Mutating an antibody Fv against the P/Homo B domain of transglutaminase-activating metalloprotease

A tryptophan in an aspartate-rich loop was the landmark of this site on the target, the P/Homo B domain of transglutaminase-activating metalloprotease from Streptomyces mobaraensis. Every structure and outcome here was computed, and none was tested at the bench.

Target sequence: TVNTTGGGSVFENTTQVAIPDAGAAVTSPIVVTRSGNGPSALKVDVNITHTYRGDLTIDLVAPNGKTWRLKNSDAWDSAADVSETYTVDASSVSANGTWKLKVQDVYSGDSGTIDKWRLTF

Starting antibody: VH: EVQLVQSGAEVKKPGSSVKVSCKASGGSSGYYLTSWVRQAPGQGLEWMGGIENVFGETNYAQKFQGRVTITADESTSTAYMELSSLRSEDTAVYYCARLSKLLYRPGGIKISWGQGTLVTVSS VL: NFMLTQPHSVSESPGKTVTISCTRSSGSILRDDVYWYQQRPGSAPTTVIYRFTNRSSGVPDRFSGSIDSSSNSASLTISGLKTEDEADYYCQSYDRSVREVVFGGGTKLTVL

The predicted pose of the binder on its target:
């Protein structure tokens, strides 16, 4: 029920999800109820607490399984936390359904949580 | 604590290549990355590139792309930097540096430096 | 691509305090971590500060790192200066847009 907010254009999930250190990817869902395809500039706001942000890969997964890599891992990027806005071209996929933020910590030694994320159509 | 010991000084002719080694002893398992930094006489520090130990991914400064090759041999705990097509302006001290995470302290980092390797390029 | 600018030299008397600045030319100083290194004459660098403010193991607490967002800079402050602090000091950050490590030009500290 935290998967839908704002009357049809803004949808977010504020439930924290732990990111295992060097473990399996985790996902956080957003259920979108919206006709038609996504926009050419789908806005994705991501907030993650983490002690070494370069450990993380971040993907957006559409209801039909189409995946965008929002952030690659980067061993040289030692800064903490992700607070970023990403933009993807979602015009080829239907908006309606479950979208997922998929996050994986691919290096050992640090940990974090998905704090919240948001789709703006 | 990681100790980094580099190969000895070298004198090279223009157009040749040099390969500098950096052997690590001590230290922890897990994630680390090894960078190569050079310093021309009287000049500052200049990053050349590096390699991380989990996937073997390399990252090269654009200035050296095409001339530098960085590798690692985990069985001997040794990283290598090879610079080709040497010119006189490549005369410098070449340092390796290793960034390791402190597993007992989230966000903790240890950076150790090798002693440096003087490479002189002269005709 | 950004650059890091440091003063070319600074000097101060033993027992006093010096601050060395590291100013980022574009984008916020807060976007990417800043590290500080000390290099005594004839020696390899050693690490003083990692991730803006954390002292490396064995570094005296008279060394501290700080950030000034209004001037878009990071600083290394050395209090209670000793003659052994005479060295070159380099700041370093990371430009994640081009995946390159960036060093400042270095600051020669003279202790008179």
């Amino acid at each position: 029920t935290v998967n839908t907010t704002g009357g049809g254009s803004v949808f977010e999930n504020t439930t924290q999800v732990a990111i295992p250190d060097a473990g399996a990817a985790v996902t956080s869902p957003i259920v979108v109820t919206r006709s038609g395809n996504g926009p050419s500039a789908l806005k994705v706001d991501v907030n993650i607490t983490h002690t070494y942000r370069g450990d993380l890969t971040i993907d957006l997964v559409a209801p039909n399984g189409k995946t965008w890599r929002l952030k690659n891992s980067d061993a040289w990027d030692s800064a903490a936390d992700v607070s970023e806005t990403y933009t993807v071209d979602a015009s080829s996929v239907s908006a309606n359904g479950t979208w997922k933020l998929k996050v994986q910590d691919v290096y050992s030694g640090d940990s974090g949580t998905i704090d919240k994320w948001r789709l703006t159509f | 604590e990681v100790q980094l010991v580099q190969s000895g000084a070298e004198v090279k002719k223009p157009g040749s290549s040099v390969k500098v080694s950096c052997k690590a002893s001590g230290g922890s398992s897990g994630y680390y990355l090894t960078s190569w930094v050079r310093q021309a006489p009287g000049q500052g520090l200049e990053w050349m590139g590096g390699i991380e130990n989990v996937f073997g991914e390399t990252n090269y400064a654009q200035k050296f792309q095409g001339r530098v090759t960085i590798t690692a041999d985990e069985s001997t705990s040794t990283a290598y930097m090879e610079l080709s097509s040497l010119r006189s302006e490549d005369t410098a001290v070449y340092y390796c540096a290793r960034l390791s995470k402190l597993l007992y302290r989230p966000g903790g980092i240890k950076i150790s430096w090798g002693q440096g390797t003087l490479v002189t390029v002269s005709s | 691509n950004f650059m890091l600018t440091q003063p070319h030299s600074v000097s101060e008397s033993p027992g006093k305090t010096v601050t060395i600045s590291c100013t980022r030319s574009s984008g916020s100083i807060l976007r990417d971590d800043v590290y500080w290194y000390q290099q005594r004459p004839g020696s390899a660098p050693t690490t003083v500060i990692y991730r803006f403010t954390n002292r490396s193991s064995g570094v005296p607490d008279r060394f501290s790192g700080s950030i000034d967002s209004s001037s878009n800079s990071a600083s290394l402050t050395i209090s209670g200066l000793k003659t052994e602090d005479e060295a070159d000091y380099y700041c370093q950050s990371y430009d994640r847009s081009v995946r390159e490590v960036v060093f400042g030009g270095g600051t020669k500290l003279t202790v008179l």

Antibody residues are marked heavy or light, and all others belong to the target. Numbering runs sequentially along each chain, without an antibody numbering scheme. Each round was built on and compared with the reference, the best design up to that point.

1. Heavy isoleucine 51 to arginine, heavy lysine 101 to methionine and light arginine 31 to phenylalanine together scored level with the starting design, which remained the reference. In CDR-H3, heavy Lys101 had formed salt bridges with Asp55 and Asp110 and a hydrogen bond to the Ser108 backbone. Neutral methionine kept only the contact with Tyr52. Heavy Tyr31 moved its hydrogen bonding to Asp55, perhaps compensating.

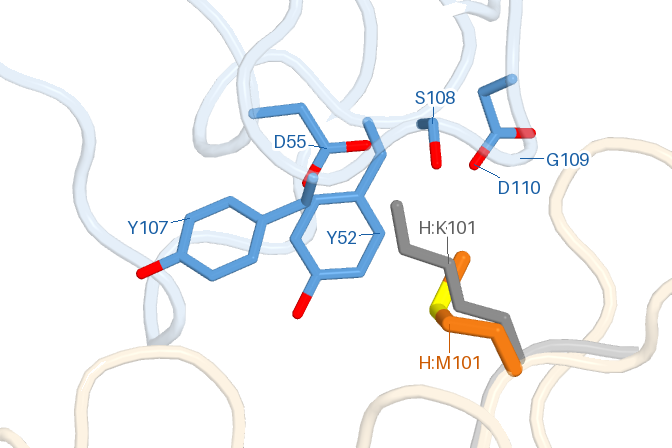
Heavy lysine 101 to methionine near Tyr52, Asp55 and Asp110, with the old side chain gray, the new one orange and target residues blue. Throughout, dashed lines are the polar contacts of just the one model drawn; only those that persist from model to model count as bonds in the text.

2. Heavy phenylalanine 55 to threonine, heavy threonine 58 to tryptophan and light arginine 31 to aspartate were predicted to be harmless, but were not kept. The small threonine in CDR-H2 lost the ring's contacts with Val106 and Tyr107, and the tryptophan found no lasting partner. Light Asp31 still bonded to Arg53 through its own backbone. The contacts did not explain why the lost packing was tolerated.

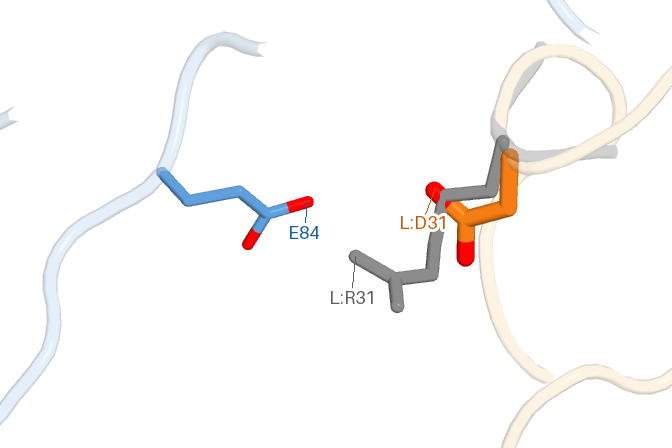
Light arginine 31 to aspartate, shown with Glu84.

3. Heavy isoleucine 51 to phenylalanine, heavy lysine 101 to isoleucine and heavy isoleucine 109 to glutamine came out behind in the prediction. Heavy Gln109 gained a hydrogen bond to the Ser78 backbone, while heavy Phe51 only grazed Trp76. The salt bridges to Asp55 and Asp110 disappeared, but round 1 had tolerated that, so lost charge alone was an unlikely explanation.

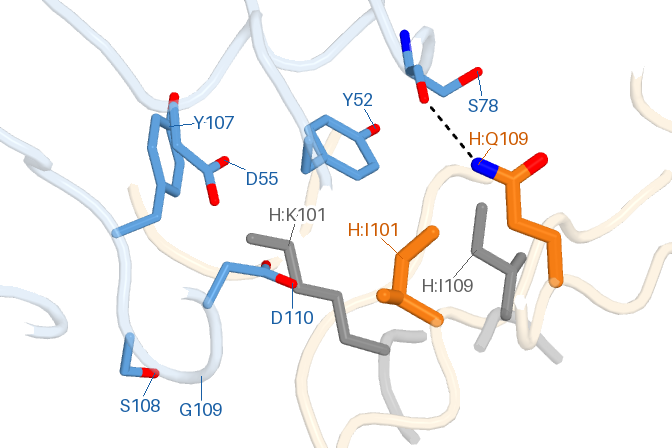
Heavy lysine 101 to isoleucine and isoleucine 109 to glutamine, with Tyr52, Asp55, Ser78 and Asp110.

4. With heavy tyrosine 31 to lysine, heavy leucine 33 to valine and heavy valine 54 to threonine, the design scored above the reference and replaced it. In CDR-H1, heavy Lys31 preserved the tyrosine's contacts with Tyr52, Ala75 and Tyr107, and its backbone gained a hydrogen bond to Ser108. Heavy Val33 still lay against Ala75 and Trp76, and heavy Thr54 against Tyr107. Elsewhere, heavy Glu57 reached Trp76 and light Arg31 paired with Glu84. No single mutation could be credited.

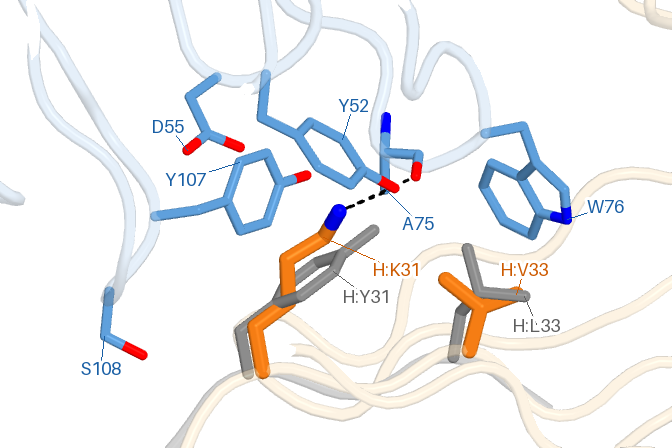
Heavy tyrosine 31 to lysine and leucine 33 to valine, with Tyr52, Ala75, Trp76, Tyr107 and Ser108.

5. Heavy lysine 31 to phenylalanine and heavy glutamate 57 to isoleucine were favored by the calculation, and both were carried forward. The ring gave up the lysine's side-chain hydrogen bonds and settled against Tyr52, Ala75 and Tyr107, while the backbone bond to Ser108 held. Heavy Ile57 only brushed Trp76 and Tyr107. A nonpolar ring plausibly suited this largely aromatic patch, though the round did not separate the mutations.

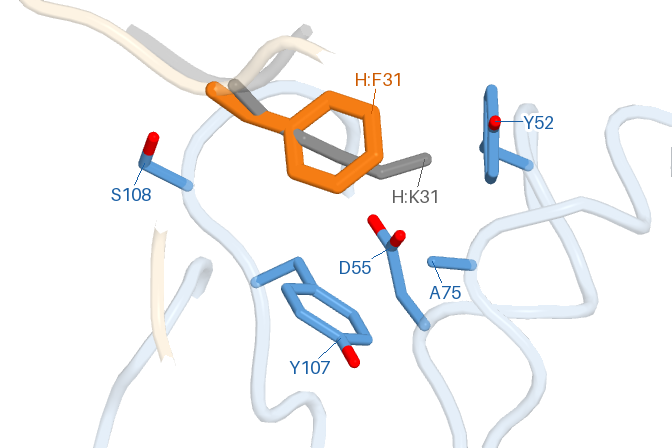
Heavy lysine 31 to phenylalanine among Tyr52, Ala75 and Tyr107.

6. Heavy serine 29 to phenylalanine made no appreciable difference to the prediction and was left out. Neither residue at this CDR-H1 position held a persistent contact with the target.

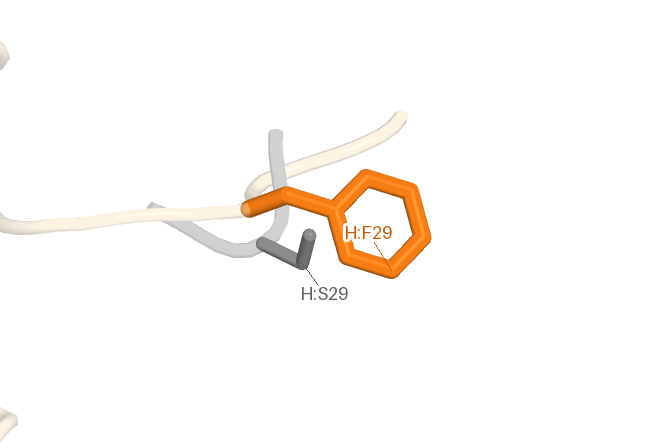
Heavy serine 29 to phenylalanine, with no target residue near enough to draw.

7. Heavy glutamate 52 to aspartate with heavy lysine 101 to arginine probably scored below the reference, which stayed in place. The shorter acid retained its contacts with Ala75 and Tyr107. Arginine kept the salt bridges but lost the packing against Asp110 and the bond to the Ser108 backbone, and heavy Pro106 left Thr51. The broad guanidinium group may have fitted less neatly than lysine's compact tip.

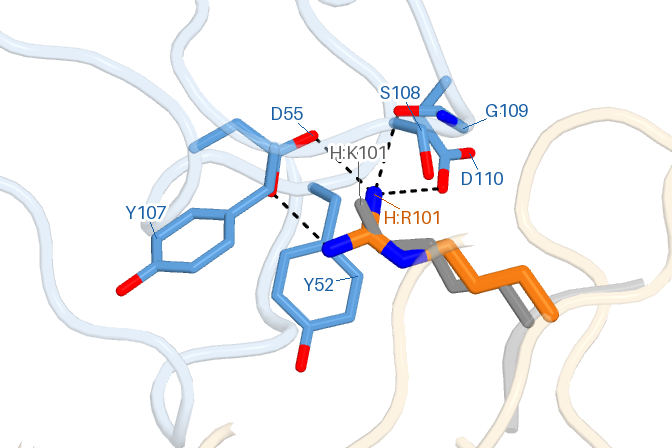
Heavy lysine 101 to arginine beside Asp55, Ser108, Gly109 and Asp110.

8. Combining heavy phenylalanine 31 to lysine with heavy lysine 101 to arginine made the design less likely to bind, by the model. Both new side chains formed salt bridges with Asp55 and Asp110, possibly competing for them. Heavy residue 31 lost Tyr52 and Ala75, and heavy residue 101 lost its hydrogen bonds to the Ser108 and Gly109 backbone.

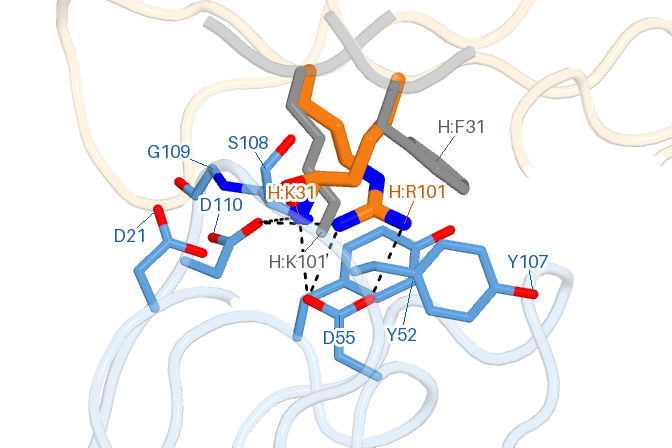
Heavy phenylalanine 31 to lysine and lysine 101 to arginine, with Tyr52, Asp55 and Asp110.

9. Light arginine 31 to tyrosine scored about even with the reference and was not adopted. This CDR-L1 residue bonded to Arg53 through its main chain, which probably explained why the side chain mattered so little.

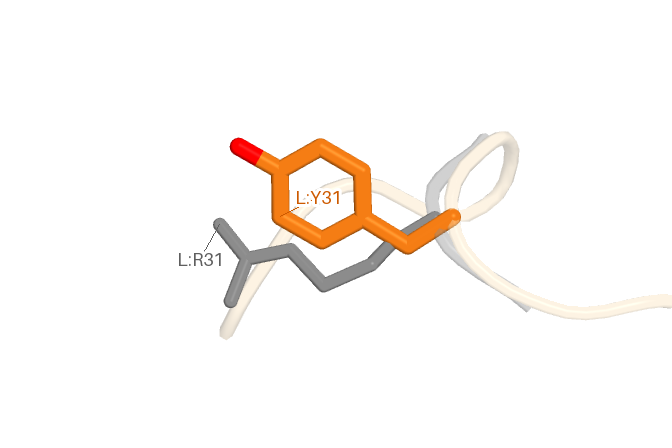
Light arginine 31 to tyrosine, with no target residue within drawing range.

10. Heavy valine 33 to leucine, a return to the starting residue, came out slightly ahead in the prediction and became the reference. Both side chains touched Ala75 and Trp76, and the longer leucine may have filled the space a little better, although heavy Phe31 lost contact with Tyr52. This suggested that valine had not driven the gain in round 4.

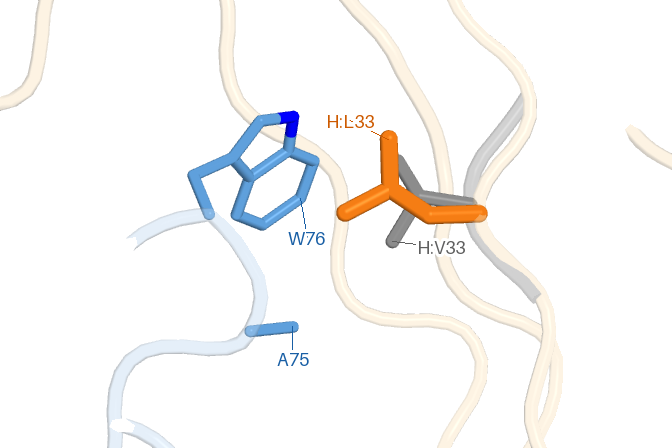
Heavy valine 33 to leucine beside Ala75 and Trp76.

11. Heavy phenylalanine 31 to lysine plus light arginine 31 to serine was predicted to be harmful. The lysine added hydrogen bonds to Tyr52 and the Ala75 backbone and a salt bridge to Asp55, while light Ser31 kept the backbone bond to Arg53. Among other shifts, heavy Asn59 lost Trp76 and light Arg96 lost its salt bridge to Glu84. The earlier tolerance at light position 31 made the lysine the likelier cause.

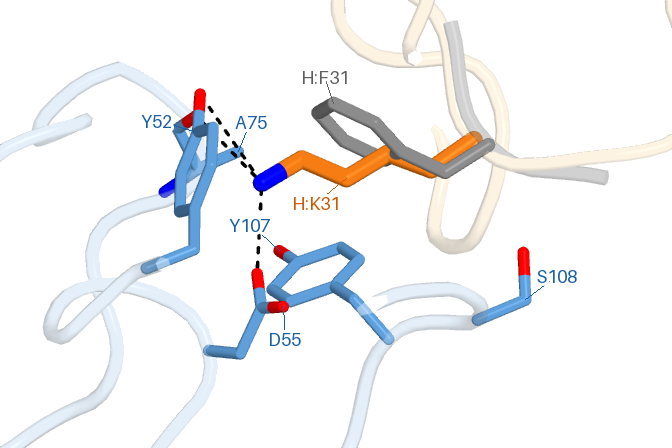
Heavy phenylalanine 31 to lysine near Tyr52, Asp55 and Ala75.

12. Light tyrosine 94 to arginine was disfavored by the calculation. The CDR-L3 tyrosine had hydrogen-bonded to Asp74 and rested against Asp74, Trp76 and Asp77. Arginine made a salt bridge to Asp74 but packed only against Trp76, and heavy Leu33 lost Ala75. Even on this acidic loop, the ring's shape seemed to be worth more than a complementary charge.

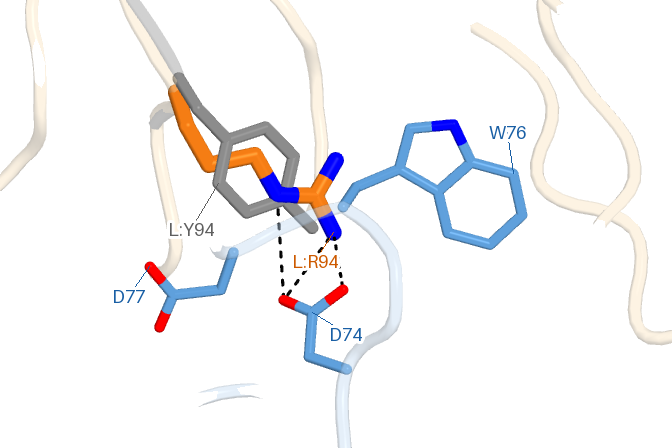
Light tyrosine 94 to arginine, with Asp74, Trp76 and Asp77.

13. After heavy glycine 50 to leucine and heavy phenylalanine 55 to tryptophan, the design scored far below the reference. Leucine pressed against Trp76, which glycine had scarcely reached, and the new tryptophan still covered Val106 and Tyr107. Heavy Phe31 lost Ala75, Tyr107 and Ser108 to its neighbor, heavy Tyr32. Extra bulk in CDR-H2 may have displaced CDR-H1, though either mutation could have been responsible.

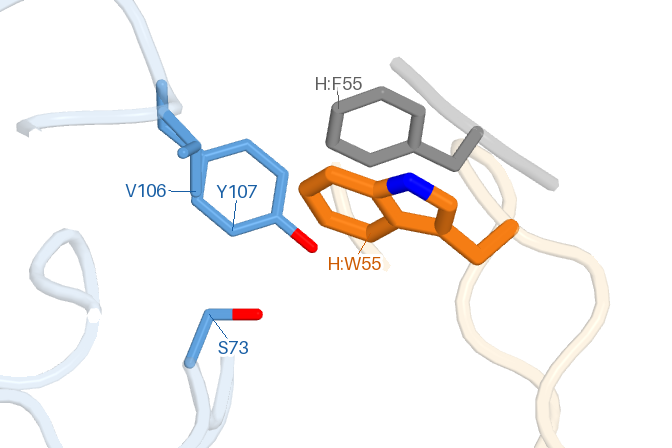
Heavy phenylalanine 55 to tryptophan near Ser73, Val106 and Tyr107.

14. Heavy phenylalanine 31 to lysine, made alone, came out behind in the prediction. Lysine formed the same polar contacts as in round 11, and heavy Asn59 and light Arg96 again lost Trp76 and Glu84, respectively. This isolated the preference for phenylalanine over lysine. The new bonds may not have repaid the cost of stripping water from a charged group.

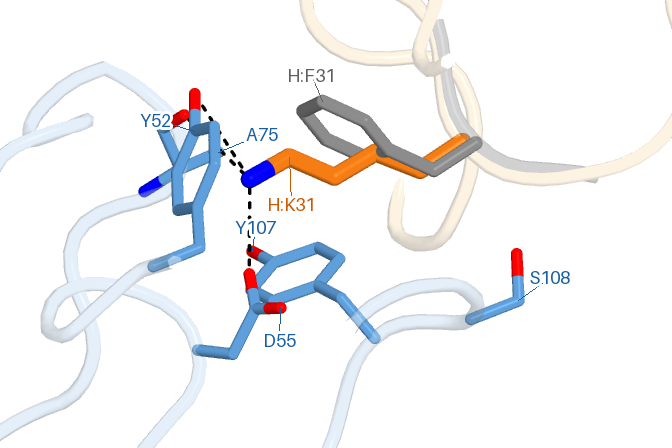
Heavy phenylalanine 31 to lysine, shown with Tyr52, Asp55, Ala75, Tyr107 and Ser108.

The best design was that of round 10, which scored far above the start and had a confidently predicted interface. Its net mutations, all heavy, were tyrosine 31 to phenylalanine, valine 54 to threonine and glutamate 57 to isoleucine.

Final antibody: VH: EVQLVQSGAEVKKPGSSVKVSCKASGGSSGFYLTSWVRQAPGQGLEWMGGIENTFGITNYAQKFQGRVTITADESTSTAYMELSSLRSEDTAVYYCARLSKLLYRPGGIKISWGQGTLVTVSS VL: NFMLTQPHSVSESPGKTVTISCTRSSGSILRDDVYWYQQRPGSAPTTVIYRFTNRSSGVPDRFSGSIDSSSNSASLTISGLKTEDEADYYCQSYDRSVREVVFGGGTKLTVL

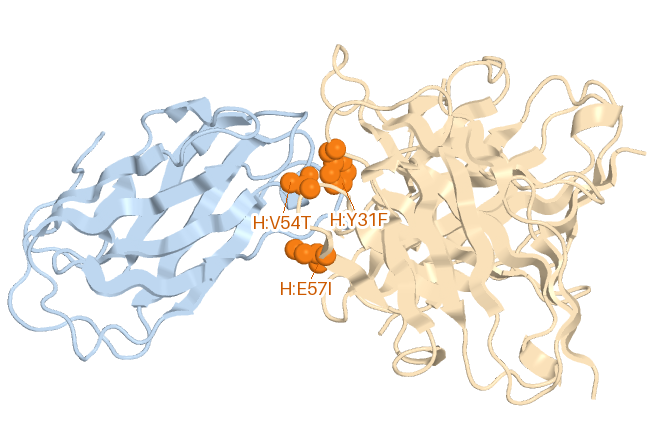
The whole final complex, with the target pale blue, the antibody pale orange and side chains that differ from the start as orange spheres.

The predictions favored nonpolar cover for Ala75, Trp76 and Tyr107, with phenylalanine at heavy 31 and, narrowly, leucine at heavy 33, joined by tyrosine at light 94 along the Asp74 to Asp77 loop. Heavy Thr54 and Ile57 arrived with gains but were never tested alone. Lysine at heavy 101 remained the best-supported partner for Asp55 and Asp110, although methionine was tolerated in one combination. Light Asp32, Asp33, Tyr35, Arg51, Arg96 and Arg99 supplied polar contacts that were never varied, while heavy 29 and light 31 appeared permissive. The calculation disfavored trading the rings at heavy 31 or light 94 for positive charges, even when salt bridges resulted, and most strongly disfavored enlarging heavy 50 and 55 together.